# Reshaping a minibinder against an archaeal glycosylase-like protein

The target was a uracil-DNA glycosylase-like domain-containing protein from Candidatus Woesearchaeota, possibly just one domain of it.

Target sequence: MKKESKMNNKLLLIGGYPKGYEEPFHTKTPSGKILRGILKKNKIEAVLFDLWCNEKEENREKLSSKIKLKLLEYHKKGFILVALGRKVQRVLNNYSLPCNYLPHPASRNKNLVLDLEKGLRELNGKL

The site lay along a target helix and a nearby loop, where leucines sat among charged and polar side chains. An 85-residue minibinder faced it with its first and third helices.

Starting binder sequence: DEFEEEEIILIDLFVEIVREMLQEADDGPFRQFLRRLLARMRKAIDGGRRRALLKLIQENLDALLKYLEEEDREERRIRRRRRRR

Folding the sequences together gives this model.
Amino acid sequence: MKKESKMNNKLLLIGGYPKGYEEPFHTKTPSGKILRGILKKNKIEAVLFDLWCNEKEENREKLSSKIKLKLLEYHKKGFILVALGRKVQRVLNNYSLPCNYLPHPASRNKNLVLDLEKGLRELNGKL
Amino acid sequence: DEFEEEEIILIDLFVEIVREMLQEADDGPFRQFLRRLLARMRKAIDGGRRRALLKLIQENLDALLKYLEEEDREERRIRRRRRRR
């Protein structure tokens, strides 16, 4: 192993809506506690992002022009777009935005949460 | 030179977003800006000027995001004033 000059990948972790809080995956939510705990434990830096402002807009599954432009800008800047959960993945695919899928952090299945942690480590350290 | 698949995706998505914004925009300077931008992109596409097109898209992507952020900030200010009674 001769060349170890690598930088961590830039990750955009994409969820649905902030559940009344001022930021995506707020520490007071179950999903926020789990996701941010994984990121801290593994020393992974990531940008957290929500597609919608509330549940009503999430149920419509339509992305605003502002959100689409932000996603395009992140993509152009070299961010790996990571859909957290199948709904987010489906919506991004409907708009032809390339993304990776990982399980949503609020899954009650511990194996999916372990899959999320493994996936985040792999995406963060990709060579 | 040939465009990468990611560049083609960017072009197609950005053009579609501008078209959508144009359909929804009220008459005024912003609507005229969107119309001119779309025309410039179409001209660059028709002329095969892909590097010029990518530069045009990058510059206007940044400008549109700034514009939309400012509109959101102003909307929030107005909404806060209306909620106080």
């Amino acid at each position: 192993m001769k060349k170890e000059s690598k930088m961590n990948n830039k990750l955009l972790l994409i969820g649905g809506y902030p559940k009344g809080y001022e930021e995506p995956f707020h520490t007071k939510t179950p999903s926020g506690k789990i996701l941010r705990g994984i990121l801290k434990k593994n020393k992974i830096e990531a940008v957290l992002f929500d597609l919608w402002c509330n549940e009503k807009e999430e149920n419509r599954e339509k992305l605003s022009s502002k959100i689409k432009l932000k996603l395009l800008e992140y993509h152009k800047k070299g961010f790996i777009l990571v859909a957290l959960g199948r709904k987010v993945q489906r919506v991004l695919n409907n708009y032809s935005l390339p993304c990776n899928y990982l399980p949503h952090p609020a899954s009650r299945n511990k194996n999916l949460v372990l899959d999320l942690e493994k996936g985040l480590r792999e995406l963060n350290g990709k060579l | 030179d040939e465009f990468e698949e990611e560049e083609i995706i960017l072009i197609d998505l950005f053009v579609e977003i501008v078209r959508e914004m144009l359909q929804e925009a009220d008459d005024g300077p912003f609507r005229q800006f969107l119309r001119r931008l779309l025309a410039r992109m179409r001209k660059a596409i028709d002329g095969g000027r892909r590097r010029a097109l990518l530069k045009l898209i990058q510059e206007n992507l940044d400008a549109l995001l700034k514009y939309l952020e400012e509109e959101d900030r102003e909307e929030r200010r107005i909404r806060r004033r209306r909620r106080r009674r």

Every structure and outcome described here was computed rather than measured. Each mutant was made from, and compared with, the best design so far, called the reference.

## E20W + E69Q + D72E

The mutant E20W + E69Q + D72E ranked far lower than the starting design. The binder's Glu20, Glu69 and Asp72 had formed salt bridges with target Lys68, Lys70 and Lys66, respectively. Removing acids opposite these lysines may have hurt, but the mutant could not be placed reliably on the target.

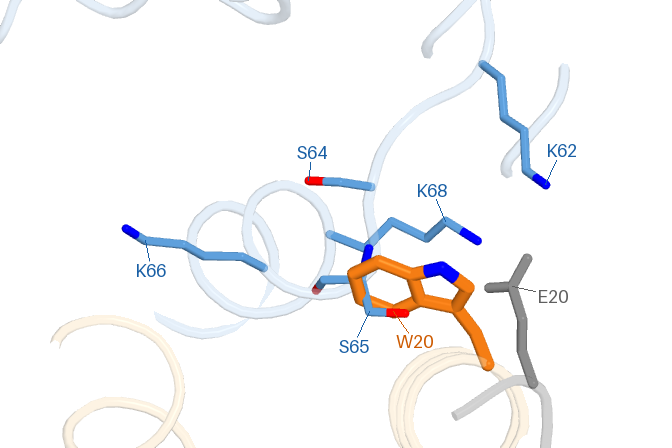
E20W overlaid on the earlier pose, with the old side chain gray, the new one orange, and target residues including Ser65 and Lys68 blue. In every panel, a dashed line is a polar contact in that particular model; the discussion ignores those that don't recur across predictions.

## L13I + E20Q + L65T

Combining L13I + E20Q + L65T gave a predicted loss. On binder helix 1, Ile13 traded target Ser96 for Tyr95, and Gln20 replaced the salt bridge to target Lys68 with a hydrogen bond. On helix 3, Thr65 kept target Glu73 but lost Leu69 and Lys70. New hydrogen bonds apparently did not repay the lost packing and charge pairing.

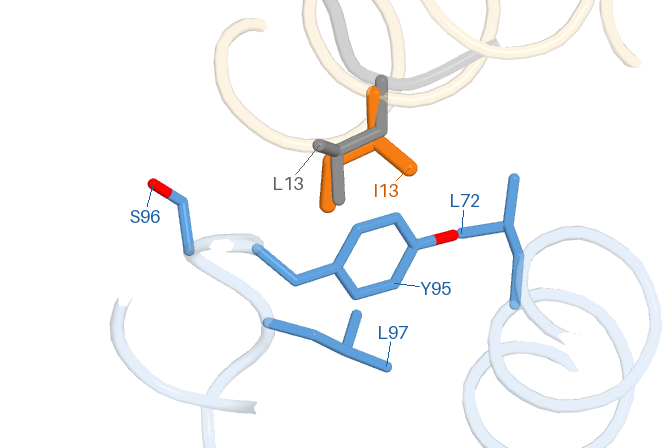
L13I beside target Leu72, Tyr95, Ser96 and Leu97.

## E20K + E24M + D62E

The swaps E20K + E24M + D62E were predicted to be severely damaging. No dependable complex emerged, though putting a lysine opposite target Lys68 plausibly turned attraction into repulsion. Binder Glu24 had only grazed target Lys62, and D62E preserved a negative charge that had sat near target Glu73.

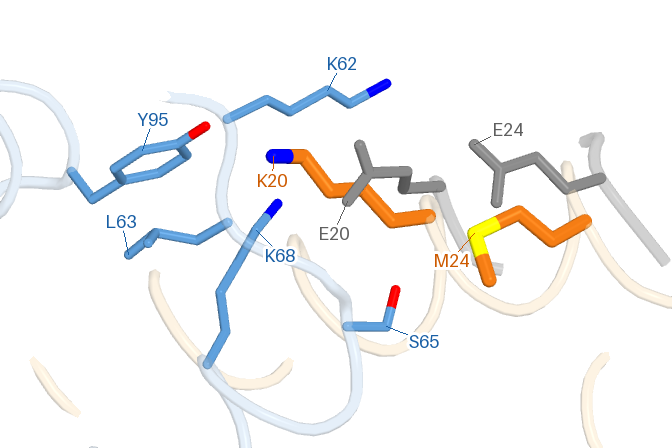
E20K + E24M overlaid on the earlier pose, near target Lys62, Ser65 and Lys68.

## L61I + D62R

With L61I + D62R, the design ranked higher and became the reference. Binder Ile61 lay against target Leu69 and Glu73, as the leucine had. Binder Arg62 turned a like-charge pairing with target Glu73 into a salt bridge, although it also approached target Lys77. The charge reversal was a plausible cause, but neither swap was tested alone.

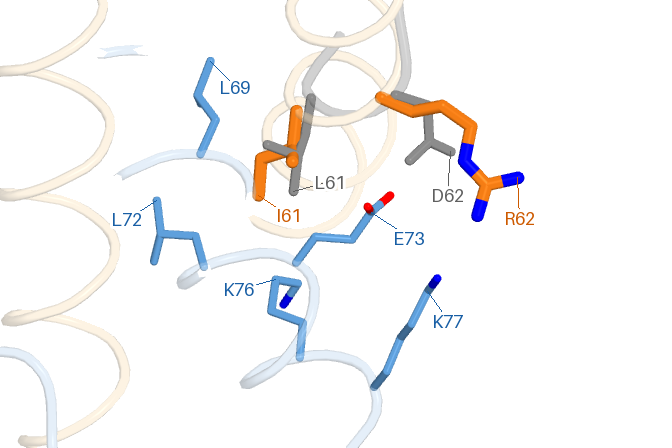
L61I + D62R facing target Leu69, Glu73 and Lys77.

## A52E + L65I + R82P

A52E + L65I + R82P was predicted to be tolerated, ranking about level with the reference, and was not kept. Binder positions 52 and 82 had no persistent target contact before or after. Binder Ile65 lost target Lys66 but retained Leu69, Lys70 and Glu73, leaving the interface much as it was.

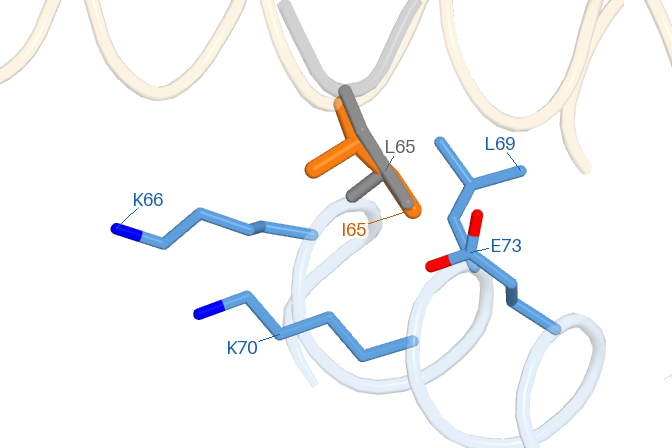
L65I among target Lys66, Leu69, Lys70 and Glu73.

## I9T + F14W + I17Y + E69Y

The set I9T + F14W + I17Y + E69Y produced a large predicted loss, with no trustworthy binding geometry. Binder Phe14 and Ile17 had both rested on target Leu69, so larger rings may have crowded that patch. Binder Ile9 had touched target Ser96, while Glu69 made only marginal contact in this reference.

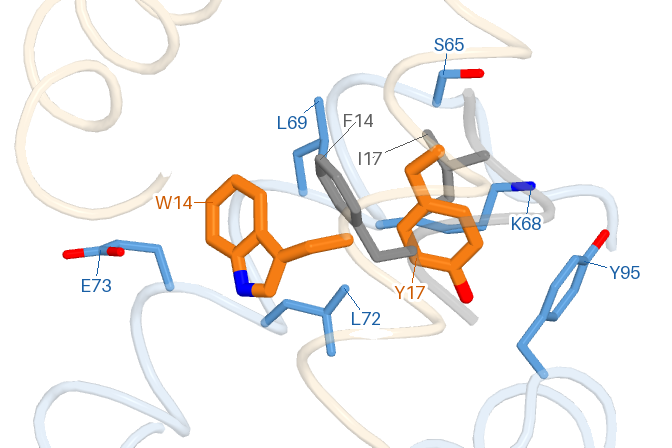
I17Y + F14W with target Ser65, Lys68, Leu69 and Leu72.

## E6H + L13V + F14K + M21L

E6H + L13V + F14K + M21L was far inferior by the score, and its position on the target was uncertain. All four swaps altered contacts on binder helix 1, which stretched from target His75 to Ser65. F14K was the chief chemical suspect, since it put a charge where a ring had covered target Leu69 and Leu72.

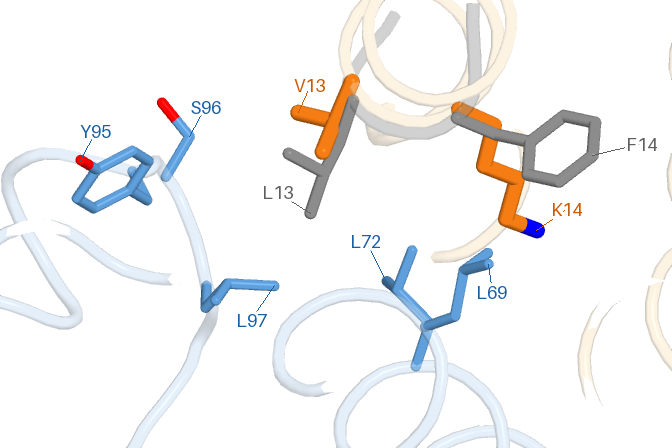
L13V + F14K near target Leu69, Leu72 and Leu97.

## L54S + Q58D + L65I

Introducing L54S + Q58D + L65I brought a predicted gain, and all three swaps joined the reference. Where binder Gln58 had simply leaned on target Lys76, Asp58 formed a salt bridge. Binder Ile57 also met that lysine, and Ser54 brushed it. Because L65I had already appeared in a neutral mutant with the same contacts, the changes around target Lys76 seemed the likelier cause.

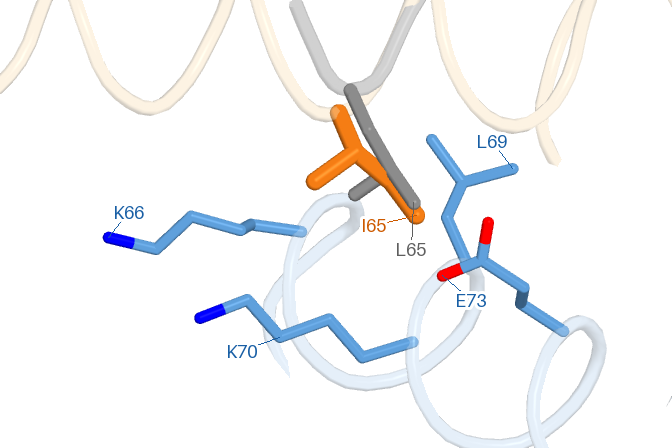
L65I opposite target Lys66, Leu69, Lys70 and Glu73.

## E20D + I57V + L68M + E69S

Against the updated reference, E20D + I57V + L68M + E69S ranked lower. The binder's shorter Asp20 and Ser69 lost the salt bridges to target Lys68 and Lys70, and Val57 scarcely reached target Lys76. Binder Met68 kept the leucine's partners, suggesting that the cost lay in retreating from those lysines.

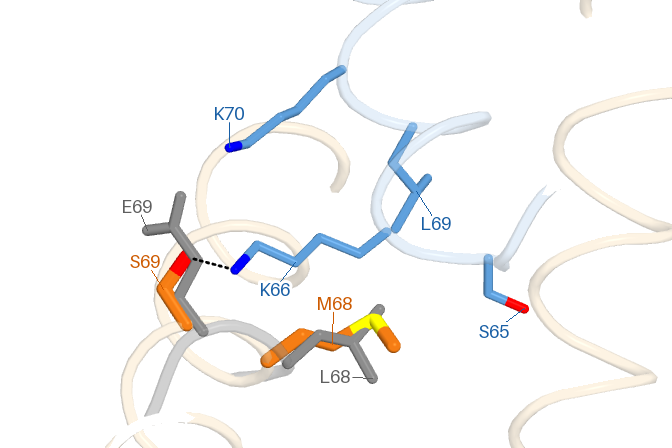
L68M + E69S alongside target Ser65, Lys66 and Lys70.

## E20D + R62K + I65V + E69M

For E20D + R62K + I65V + E69M, the predicted loss was large. This time binder Asp20 kept its bridge to target Lys68, while binder Lys62 and Val65 matched their predecessors' contacts. Binder Met69 gave up the bridge to target Lys70, and some packing against target Lys76 and Ser65 disappeared. These changes did not fully explain the size of the drop.

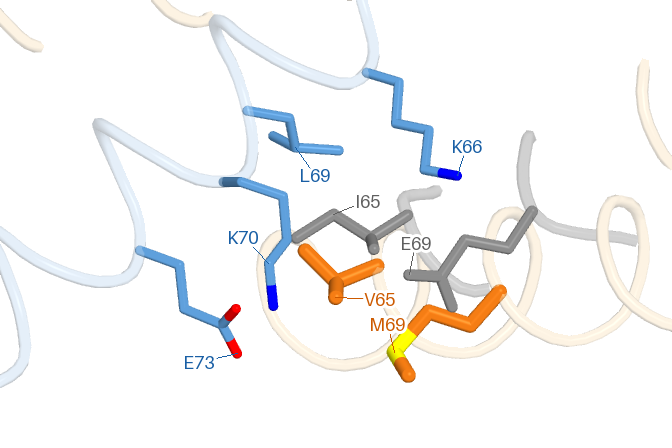
I65V + E69M next to target Leu69, Lys70 and Glu73.

## L13F + I17N + I61P + I65M

The mutant L13F + I17N + I61P + I65M ranked far lower. Binder Phe13 reached more of the target, Met65 shifted toward target Lys66, and Asn17 hydrogen-bonded to target Ser65 but left Leu69. Binder Pro61 lost target Leu72 and Lys76. Proline lacks the backbone hydrogen that a helix relies on, so it may also have disturbed helix 3.

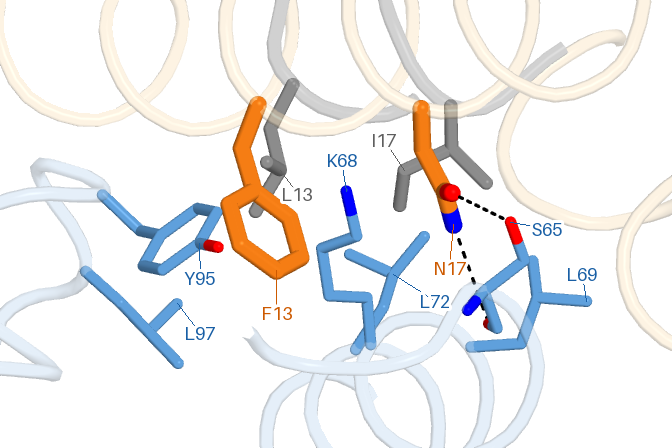
I17N + L13F with target Ser65, Lys68, Tyr95 and Leu97.

## L10F + F14W + E69S

Together, L10F + F14W + E69S were predicted to be strongly damaging. Binder Phe10 added a contact with target Pro98, and Trp14 added one with target Glu73. However, Ser69 lost the bridge to target Lys70, and binder Glu6, Ile61 and Ile65 each lost a partner. The larger rings may have gained ground at their neighbors' expense.

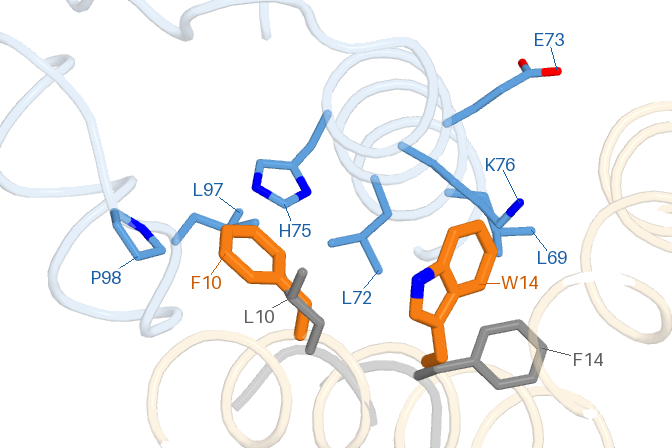
L10F + F14W against target Leu69, Leu72, His75 and Pro98.

## R62M + L68P

The pair R62M + L68P was inferior by the score. Binder Met62 settled against target Glu73, which the arginine only skimmed in this reference. Binder Pro68 lost the leucine's hold on target Ser65 and Lys66. That gap, or strain from a proline in helix 3, could account for the result.

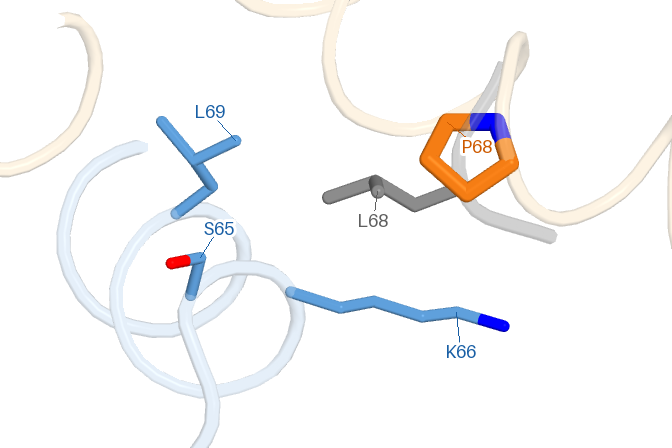
L68P near target Ser65, Lys66 and Leu69.

## I9L + F14L + L64F

I9L + F14L + L64F led to a large predicted loss and no reliable docking arrangement. Binder Ile9 had met target Ser96, while binder Phe14 and Leu64 had shared target Leu69. Every swap stayed hydrophobic, which suggested that side-chain shape mattered as well as oiliness.

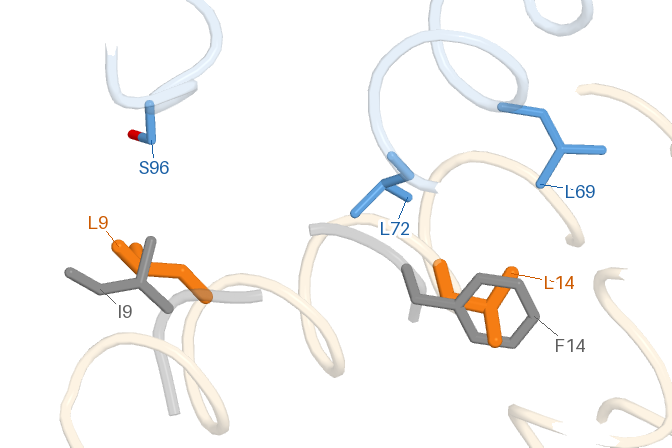
F14L + I9L beside target Leu69, Leu72 and Ser96.

## E20Q + I61A + D72R

With E20Q + I61A + D72R, the design ranked lower. The binder's small Ala61 surrendered packing against target Leu72, Glu73 and Lys76. Binder Arg72 put a positive charge beside target Lys66 in place of a salt bridge, and Gln20 offered target Lys68 only a hydrogen bond. Any of these could have contributed.

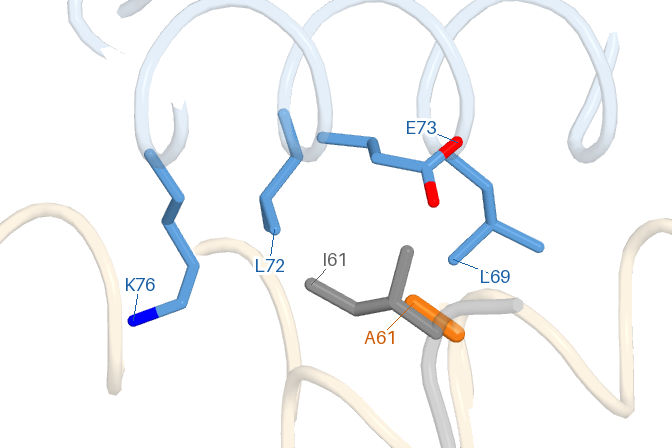
I61A facing target Leu69, Leu72, Glu73 and Lys76.

## L13V + V15I + I17T + K55A

The combination L13V + V15I + I17T + K55A was superior by the score and became the reference. Binder Val13 exchanged target Leu97 for Leu72 and Ser96. Binder Thr17 released target Lys68 but, unlike the earlier asparagine, held Leu69 as well as Ser65. Binder positions 15 and 55 made no lasting target contact. Compact, branched side chains may have seated helix 1 better, though no swap was isolated.

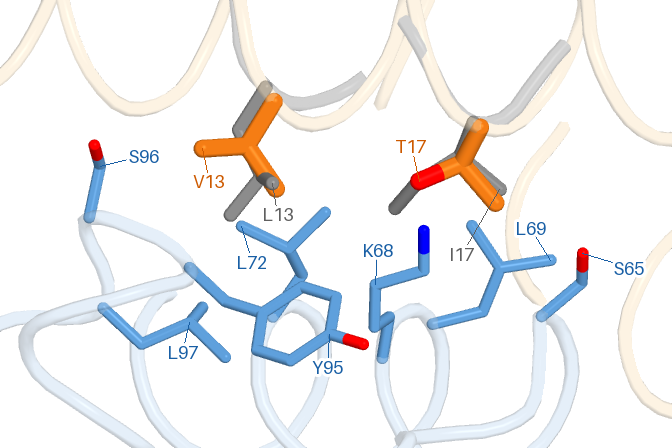
I17T + L13V among target Ser65, Leu69, Leu72 and Ser96.

## I8T + M21I + E69D

I8T + M21I + E69D left the ranking essentially unchanged and was not carried forward. Binder position 8 stayed off the interface, and Ile21 still touched target Ser65. Binder Asp69 bridged to target Lys66 instead of Lys70, so one charge pair may have substituted for another.

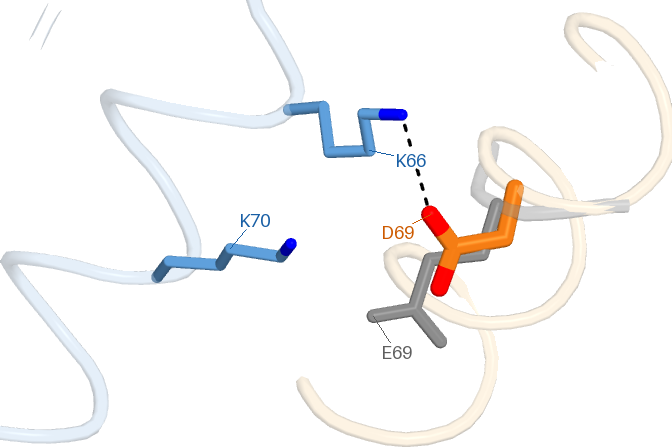
E69D with target Lys66 and Lys70.

## The final design

The best design combined L61I + D62R, L54S + Q58D + L65I and L13V + V15I + I17T + K55A. It ranked far higher than the start, and its interface was predicted with confidence.

Final binder sequence: DEFEEEEIILIDVFIETVREMLQEADDGPFRQFLRRLLARMRKAIDGGRRRALSALIDENIRALIKYLEEEDREERRIRRRRRRR

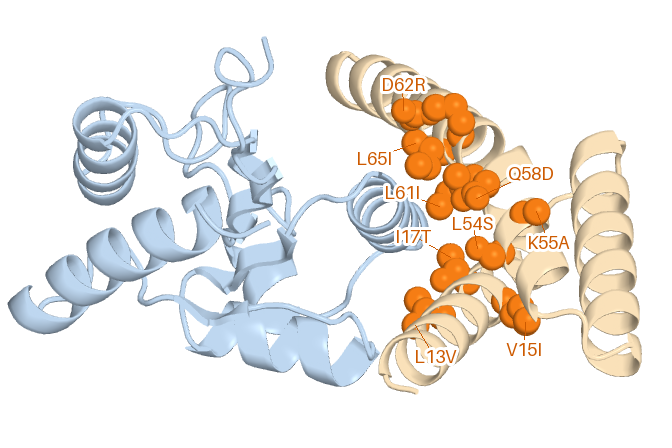
The whole final complex, with the target pale blue, the binder pale orange, and side chains that differ from the start as orange spheres.

## What this target wants from a binder

The predictions favored a closely fitted hydrophobic center over target Leu69 and Leu72, supplied by binder Leu10, Phe14, Ile61, Leu64 and Ile65, with compact Val13 and Thr17 alongside. Binder Leu68 extended the packing to target Ser65 and Lys66.

Around that center, they favored complementary charges. Binder Glu20, Asp58, Glu69 and Asp72 paired with target Lys68, Lys76, Lys70 and Lys66, respectively, and binder Arg62 paired with target Glu73.

Because swaps always came in groups, the cautions remain inferences. Every mutant that replaced binder Phe14 or Glu20, or removed the acid at position 69, ranked lower. The predictions also argued against bulkier rings in the center, prolines in the contacting stretch of helix 3, small side chains at binder positions 61 and 65, and positive charges in place of the acids that met the target's lysines.